# Binder design against a Didymellaceae amidohydrolase-related protein

This site poses a mixed chemical problem: a partner must satisfy exposed backbone hydrogen-bonding groups and cover nonpolar side chains that lie among positively charged ones. The target is an amidohydrolase-related domain-containing protein from Didymellaceae, and the binder is a 63-residue minibinder.

Target sequence: MTILRLYLNGVFDQYPQLRLVIARPGTLPSLLPRIDMILDNIPAVDKPQRTFLEVWQHNFYLTTADTLDLSSLRPLLEQIPTDRVLYASLYPLEERGRSLMVALKESEFLTDEEWDNLAWKNAEQLFKLKMPETGPYNVNMRTRAEPGQHAVIV

Starting binder: SDDDLYLGVIFADEDGDNIKKRRFYLFMNFDGESEEEEERQFKIALRLIKAAYEYYQKKLANQ

Folding the sequences together gives this model.
Amino acid sequence: MTILRLYLNGVFDQYPQLRLVIARPGTLPSLLPRIDMILDNIPAVDKPQRTFLEVWQHNFYLTTADTLDLSSLRPLLEQIPTDRVLYASLYPLEERGRSLMVALKESEFLTDEEWDNLAWKNAEQLFKLKMPETGPYNVNMRTRAEPGQHAVIV
Amino acid sequence: SDDDLYLGVIFADEDGDNIKKRRFYLFMNFDGESEEEEERQFKIALRLIKAAYEYYQKKLANQ
Repeated sequence: MTILRLYLNGVFDQYPQLRLVIARPGTLPSLLPRIDMILDNIPAVDKPQRTFLEVWQHNFYLTTADTLDLSSLRPLLEQIPTDRVLYASLYPLEERGRSLMVALKESEFLTDEEWDNLAWKNAEQLFKLKMPETGPYNVNMRTRAEPGQHAVIV
Repeated sequence: SDDDLYLGVIFADEDGDNIKKRRFYLFMNFDGESEEEEERQFKIALRLIKAAYEYYQKKLANQ
């Protein structure tokens, strides 16, 4: 697993300002207990000083690009701070993303502020981009490539 | 296309209000299913992280 190899290499100890955006987290959240088991079998002297959980909570950003329903999204949101989660969808499958965000809002799992953060504010803060004023459906997660601009592609 | 999901690599200080925040975004595909492909992608990711860090340090020095 490439993420685990990166962690064990100590990149997060070496580069505390590093932030990784994982566009398709897939089953990574469900693998956290397995990652913990693997790390428990490694001597402490061979592991980074920061724990994987600390790094997961502070240095990782995940998108919702491959999250298809609320039952998949809620466990993700319980395992990582909501200010580390970015709404994204894959064009032309954006209808599922929109429906997911509506269902999330209606479930009241998040406060209104947390929902706004996930829908667009987290991406605005992370990338210093000018975000559309409309809701989560217009987050600039696509490349509109101009020289010198930085954007998240999902 | 639809399979072009990538790892974003960004360097920024923890102070979100700090103008020293710099962003460096790298595109790489994390779809390796064999151990050989995962090792290759890991080495590419390390090189990109180091390059992103050097860029970040230059931006801090030139502000």

All structures are computed, and effects on binding are judged by a model rather than measured.

At the start, the binder's first strand pairs with the target strand around Arg19 and Val21, while its helix lies against target Arg5, Leu6, Asn9 and Tyr15. Each round modifies the incumbent, the best design so far, and is compared with it.

## Round 1: L5I + Y6D + F27Y

With L5I + Y6D + F27Y, predicted binding is weaker. In the incumbent, binder Leu5 rests on target Arg24, Tyr6 pairs with the backbone of target Ala23, and Phe27 grazes target Thr143. Aspartate suits strands poorly and may disturb the pairing, but the variant has no reliable pose to check.

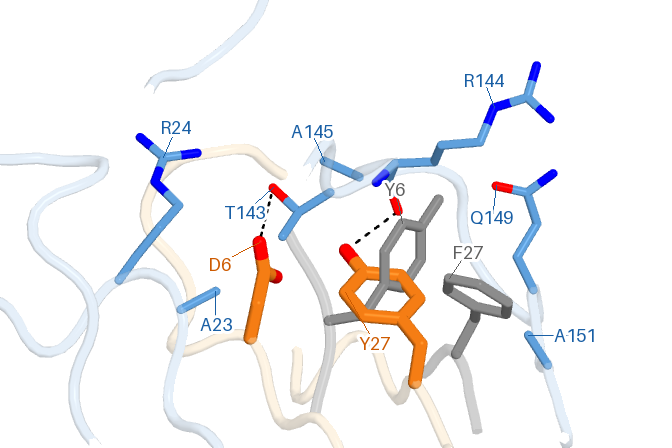
F27Y and Y6D near target Ala23, Arg24 and Thr143, with old side chains gray, new ones orange and target residues blue. The close-ups each come from a single predicted structure, whose polar contacts are dashed; some don't hold up in repeat predictions, and the text doesn't count them.

## Round 2: N18V

N18V is expected to hurt. Binder Asn18 sits in a loop without lasting target contact, and the variant cannot be placed confidently, so contacts offer no explanation. Valine may restrict a backbone shape that asparagine allows.

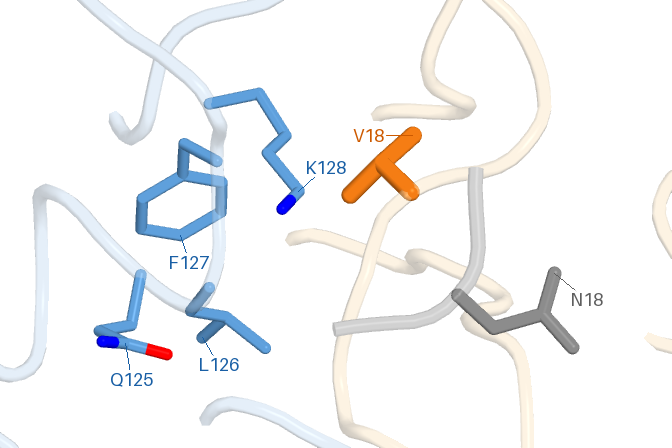
N18V overlaid on the earlier pose, near target Leu126 and Phe127.

## Round 3: R23A + Q41A + L46D

The calculation strongly disfavors R23A + Q41A + L46D, and finds no dependable pose. Binder Arg23, on the second strand, normally lies on target Phe127 and hydrogen-bonds to its backbone. On the helix, Gln41 brushes target Thr2 and Leu46 meets target Asn9. Truncating the arginine or putting a charge in leucine's place could each be costly.

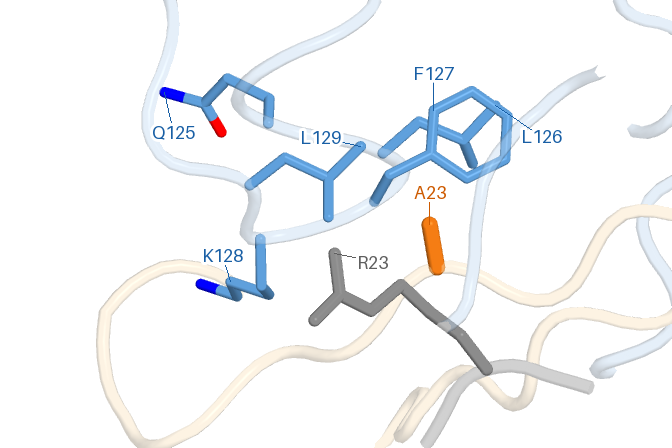
R23A overlaid on the earlier pose, beside target Phe127 and Lys128.

## Round 4: D2K + I10D + Y56R

D2K + I10D + Y56R is less likely to bind, by the model, and its placement is uncertain. Binder Ile10 covers target Leu126 and Phe127, a nonpolar patch ill suited to aspartate. The other changes put positive charge near target Arg24 and replace the ring resting on target Gln17, so blame cannot be assigned.

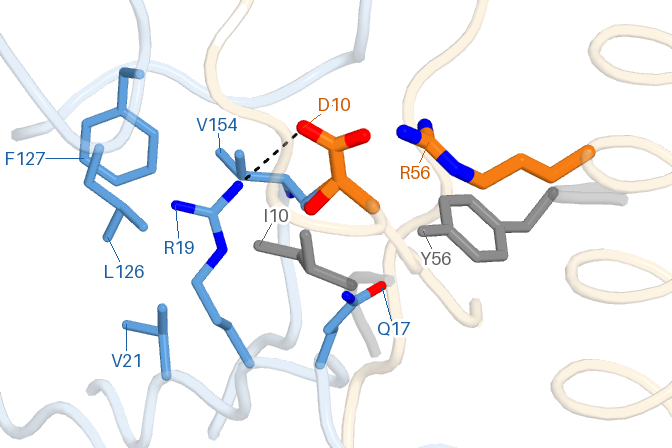
I10D and Y56R with target Gln17, Arg19, Leu126 and Phe127.

## Round 5: L5F + F24E + Y25R

L5F + F24E + Y25R leaves predicted binding about the same, and the incumbent stays. Binder Phe5 meets target Arg24 as leucine did, position 24 has no stable contact either way, and Arg25 gives up tyrosine's contact with target Val152. The pose moves and sheds other contacts, with nothing evident to offset them.

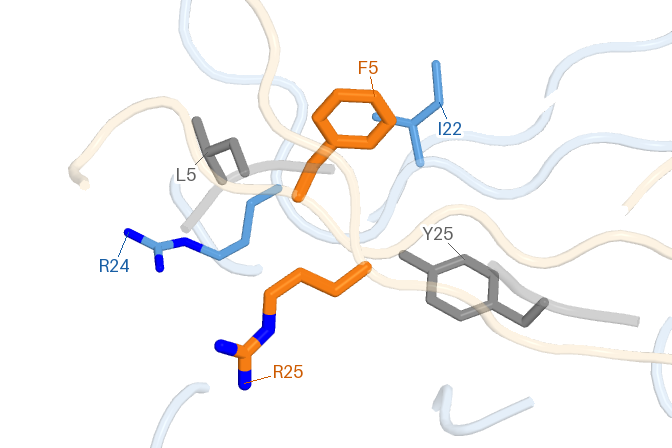
L5F and Y25R near target Ile22 and Arg24, with the old binder overlaid on the new pose.

## Round 6: F30L

F30L is expected to give a weaker binder. The loop residue Phe30 covers target Thr2 and Ile3, and the smaller leucine may not reach both in this arrangement. With no trustworthy pose, that remains an inference.

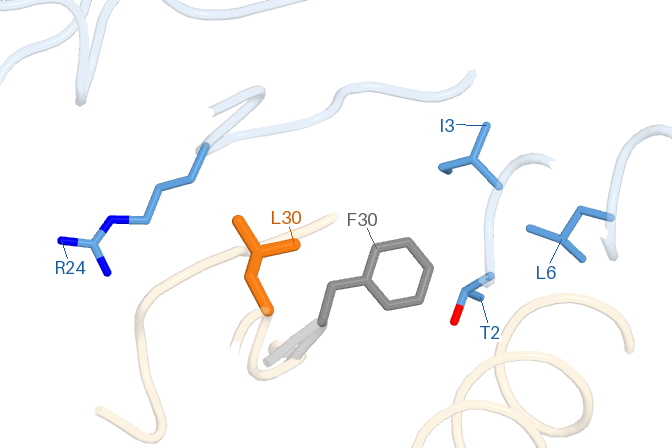
F30L overlaid on the earlier pose, near target Thr2 and Ile3.

## Round 7: D13A + F30Y + Y56A

Predicted binding weakens with D13A + F30Y + Y56A, and the model settles on no pose. The changes alter a binder loop residue whose backbone bonds to target Arg19, add a hydroxyl near target Ile3, and remove the ring against target Gln17. Their effects cannot be separated.

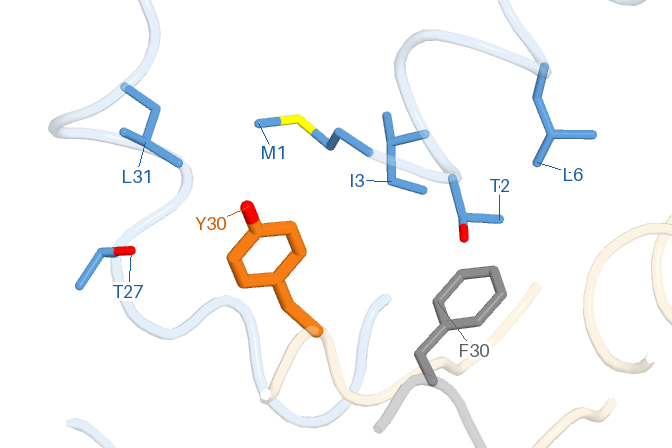
F30Y overlaid on the earlier pose, near target Thr2, Ile3 and Leu6.

## Round 8: L5I + G8M + A12V

L5I + G8M + A12V is expected to help greatly, and becomes the incumbent. Binder Met8 keeps glycine's backbone pairing with target Val21 and adds a flexible nonpolar side chain against target Val21, Phe127 and Met141. Val12 likewise keeps its pairing and now lies against target Gln17 and Arg19, while Ile5 touches the target only lightly.

Elsewhere, binder Phe27 gains backbone pairing with target His150, although Phe30 leaves target Thr2. Filling the space beside glycine is a plausible cause of the gain, but no change is tested alone.

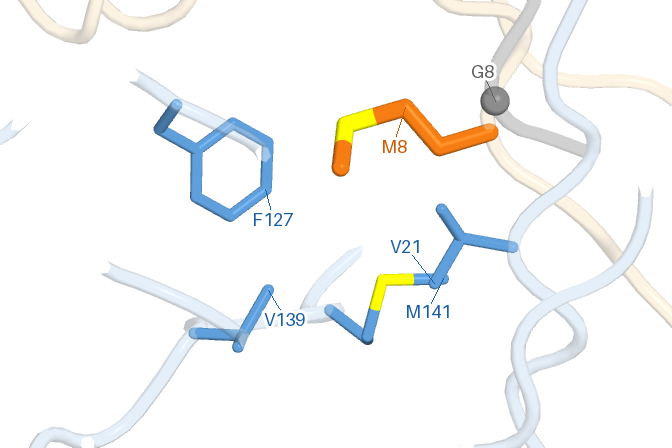
G8M among target Val21, Phe127 and Met141.

## Round 9: F27Y + M28L + F30L

The calculation favors F27Y + M28L + F30L, and all three carry forward. Binder Tyr27 retains the pairing with target His150 and adds a hydrogen bond to the backbone of target Thr143. Leu28 keeps methionine's contact with target Thr2 but loses Ile3, and Leu30 stays on target Leu31.

F30L is disfavored alone in round 6, but position 30 has since moved to different neighbors, which may explain why leucine is now accommodated.

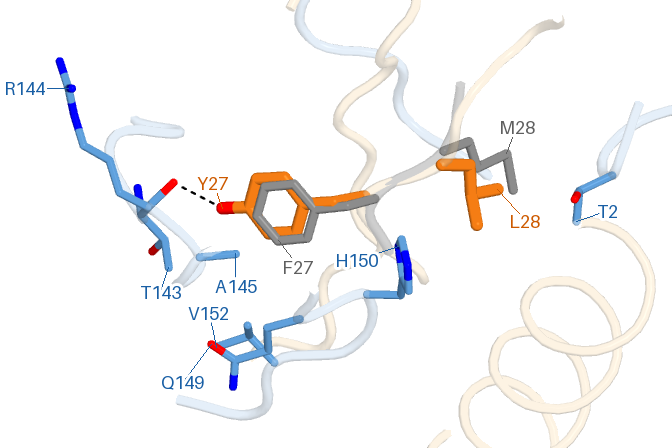
F27Y and M28L with target Thr2, Thr143, His150 and Val152.

## Round 10: I10N + K20P + L46A

With I10N + K20P + L46A, predicted binding is much weaker. Binder Asn10 keeps the strand pairing and bonds to the backbone of target Leu126, but abandons isoleucine's packing on target Val21 and Phe127. Pro20 and Ala46 lose only glancing contacts. As in round 4, a polar residue at position 10 seems a poor trade for nonpolar cover, though proline could also distort the loop.

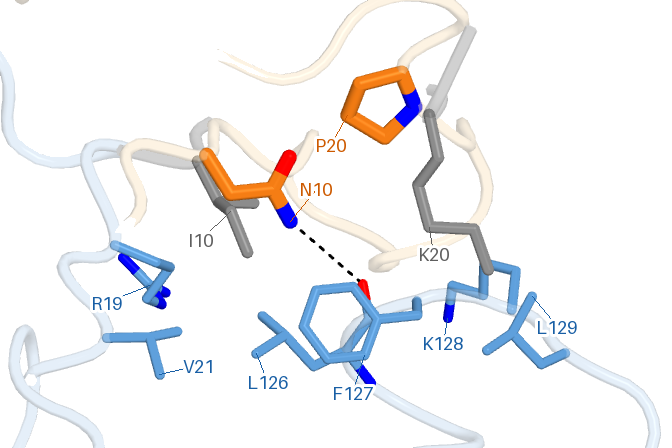
I10N and K20P near target Val21, Leu126, Phe127 and Leu129.

## Round 11: F24H

F24H is expected to hurt badly. Binder Phe24 now rests on target Ile153, and the smaller, more polar histidine does not hold that contact. Neighboring Arg22 also leaves Ile153, and Arg23 loses its bond to target Asn140. Round 5 tolerates glutamate here, probably because position 24 is not yet engaged in that design.

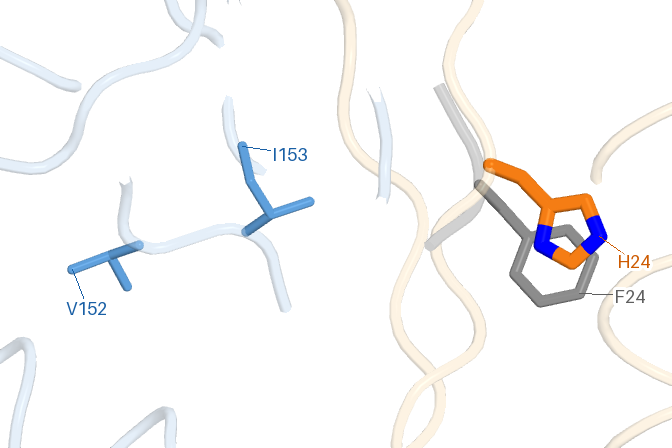
F24H beside target Val152 and Ile153.

## Round 12: F11M + F24M + E37D

F11M + F24M + E37D is far less likely to bind, by the model, and yields no credible pose. It removes the binder ring against target Tyr15, Gln17 and Leu18 and the ring against target Ile153. It also shortens the helix glutamate that reaches target His150. Flexible methionines may be poor substitutes for flat aromatic surfaces.

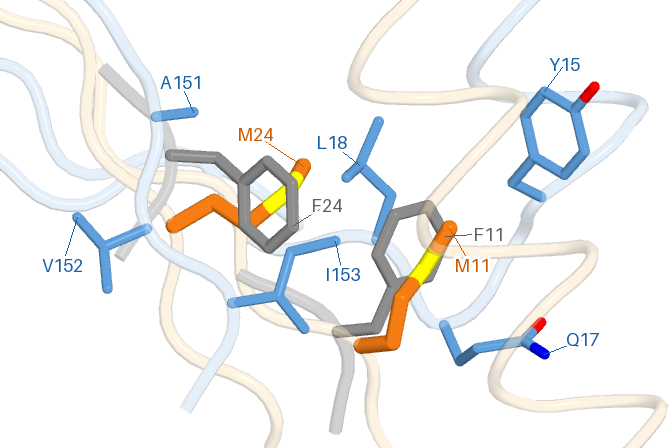
F11M and F24M with target Tyr15, Gln17, Leu18 and Ile153.

## Round 13: F11L + A45H + L48F

F11L + A45H + L48F is heavily disfavored by the calculation. Binder position 11 again loses its ring, while the helix gains bulk where Ala45 meets target Leu6 and Leu48 meets target Ala151 and Ile153. Crowding is possible, but the pose is too uncertain to show it.

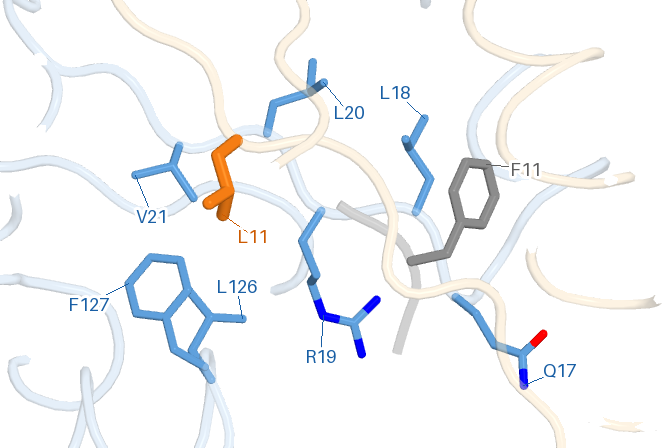
F11L overlaid on the earlier pose, near target Gln17, Leu18 and Leu20.

## Round 14: R23I

R23I is expected to make a much weaker binder. In the incumbent, Arg23 hydrogen-bonds to the backbone of target Asn140 and pairs with target Val154. Isoleucine loses both and settles against target Phe127. Arginine's long reach and polar tip probably help secure the second strand, and nonpolar contact does not appear to replace them.

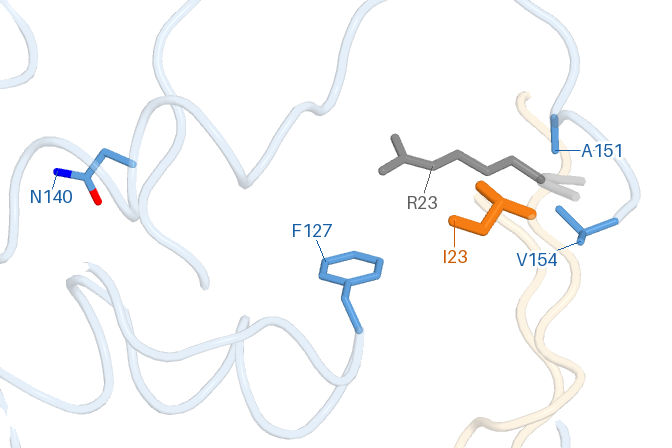
R23I with target Phe127, Asn140 and Val154.

## Round 15: E37M + E39K + Q41Y

Predicted binding falls sharply with E37M + E39K + Q41Y. On the binder helix, Met37 loses glutamate's hydrogen bond to target His150, and Tyr41 only skims that histidine, which glutamine packs against. Lys39 turns a salt bridge with target Arg5 into a meeting of like charges, a likely but unisolated contributor.

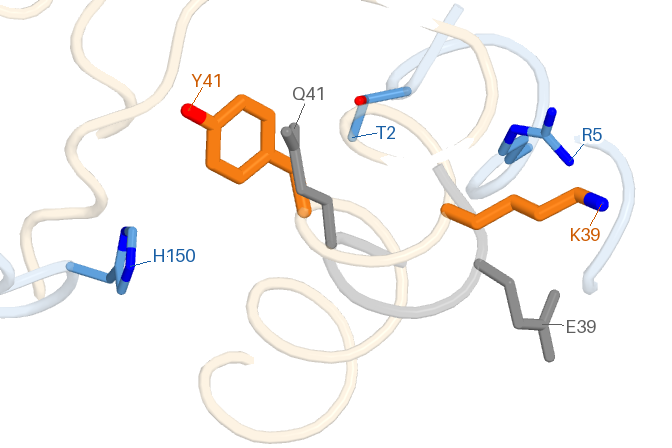
Q41Y and E39K near target Thr2, Arg5 and His150.

## Round 16: Y27F

The reversion Y27F is expected to hurt. Binder Phe27 keeps similar packing and the backbone bonds to target His150, but cannot hydrogen-bond to target Thr143. This single change isolates the hydroxyl and suggests that it contributes to the gain in round 9.

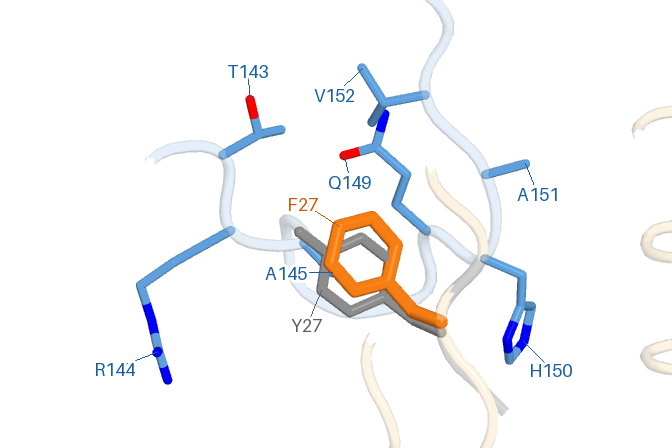
Y27F among target Thr143, Arg144, His150 and Val152.

## Round 17: F11Y + R23M + L26I

By the model, F11Y + R23M + L26I is much less likely to bind, and has no well-defined pose. Binder Met23 lacks the polar tip that bonds to target Asn140, which echoes round 14. The added hydroxyl near target Tyr15 and Leu18, or the altered branching against target Ala151, could also matter.

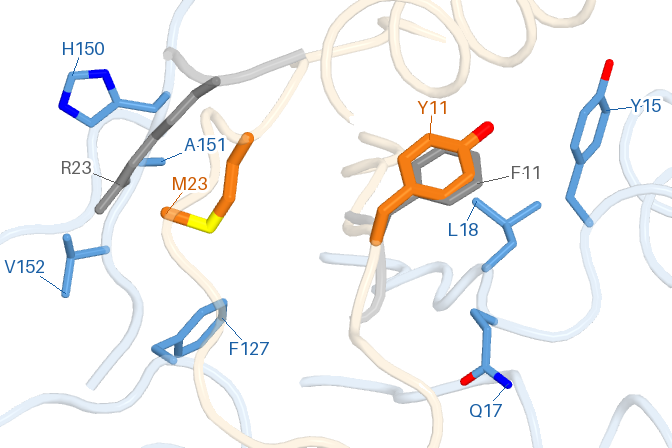
R23M and F11Y with target Tyr15, Leu18, Phe127 and Val152.

## Round 18: D17R

With D17R, predicted binding is stronger, and the change is kept. Binder Asp17 only grazes target Lys128, whereas arginine lies along target Gln125 and Lys128 and bonds to the Gln125 backbone. Binder Asn18 gains backbone pairing with target Leu126, while Tyr6 loses its contacts with target Met141. Reach and hydrogen bonding apparently outweigh the like charge of the nearby lysine.

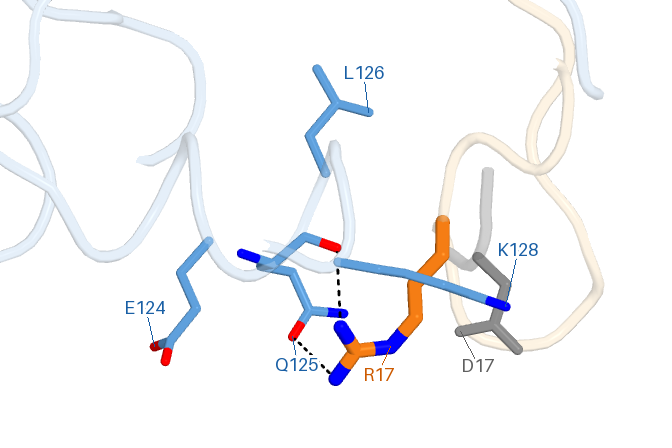
D17R beside target Gln125, Leu126 and Lys128.

## Round 19: F24L + L30I + Y56A

F24L + L30I + Y56A is expected to be a far weaker binder. Leu24 still touches target Ile153, Ile30 moves from target Leu31 to Thr2, and Ala56 loses a faint contact with target Gln17. The pose shifts, and binder Met8 and Val9 leave target Met141 and Leu20, respectively. Merely touching Ile153 may be insufficient, though any of the changes could drive the movement.

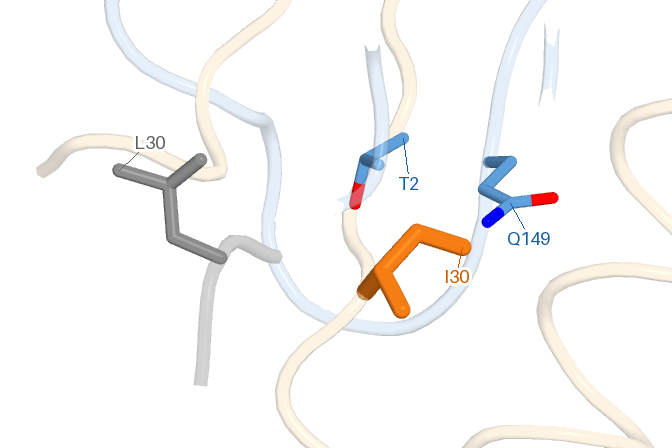
L30I near target Thr2 and Gln149, with the old binder overlaid on the new pose.

## The final design and what the target wants

The best design is the round 18 incumbent, carrying L5I + G8M + A12V + D17R + F27Y + M28L + F30L. Its predicted binding is far stronger than the start's, and its modelled interface is confident.

Final binder: SDDDIYLMVIFVDEDGRNIKKRRFYLYLNLDGESEEEEERQFKIALRLIKAAYEYYQKKLANQ

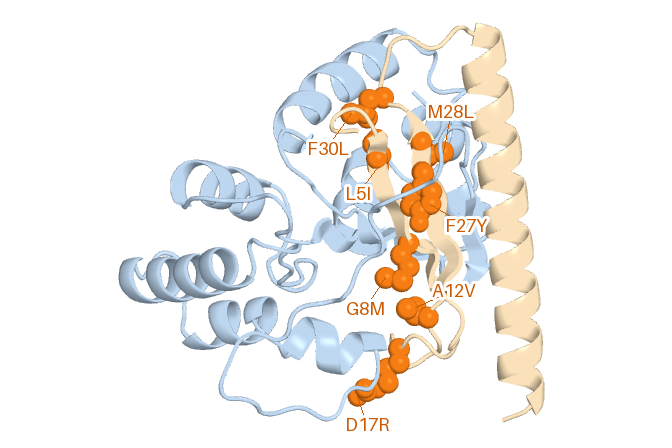
The final complex, with the target pale blue, the binder pale orange and side chains that differ from the start as orange spheres.

The predictions favor a binder that pairs with two target strands, one around Arg19 and Val21 and the other from His150 to Val154. On the binder's first strand, they favor nonpolar Met8 and Ile10 over target Val21 and Phe127, Phe11 against target Tyr15 and Leu18, and Val12 just beyond. That evidence comes from combined changes.

Single changes give firmer support to binder Phe24 against target Ile153, and to side chains that reach target backbone: Arg17 to Gln125, Arg23 to Asn140, and Tyr27 to the loop around Arg142 and Thr143. In the final model, Tyr27 bonds to Arg142. On the binder helix, acidic Glu38 and Glu39 meet target Arg5, and Ala45 and Leu48 fit against nonpolar neighbors.

The calculations argue against polar residues at binder position 10, replacing Phe11 or an engaged Phe24, and nonpolar substitutes for Arg23. With less certainty, they also discourage positive charge facing target Arg5 and extra bulk at binder positions 45 and 48. Preferences at positions 24 and 30 appear to depend on the pose, so they need rechecking whenever the binder moves.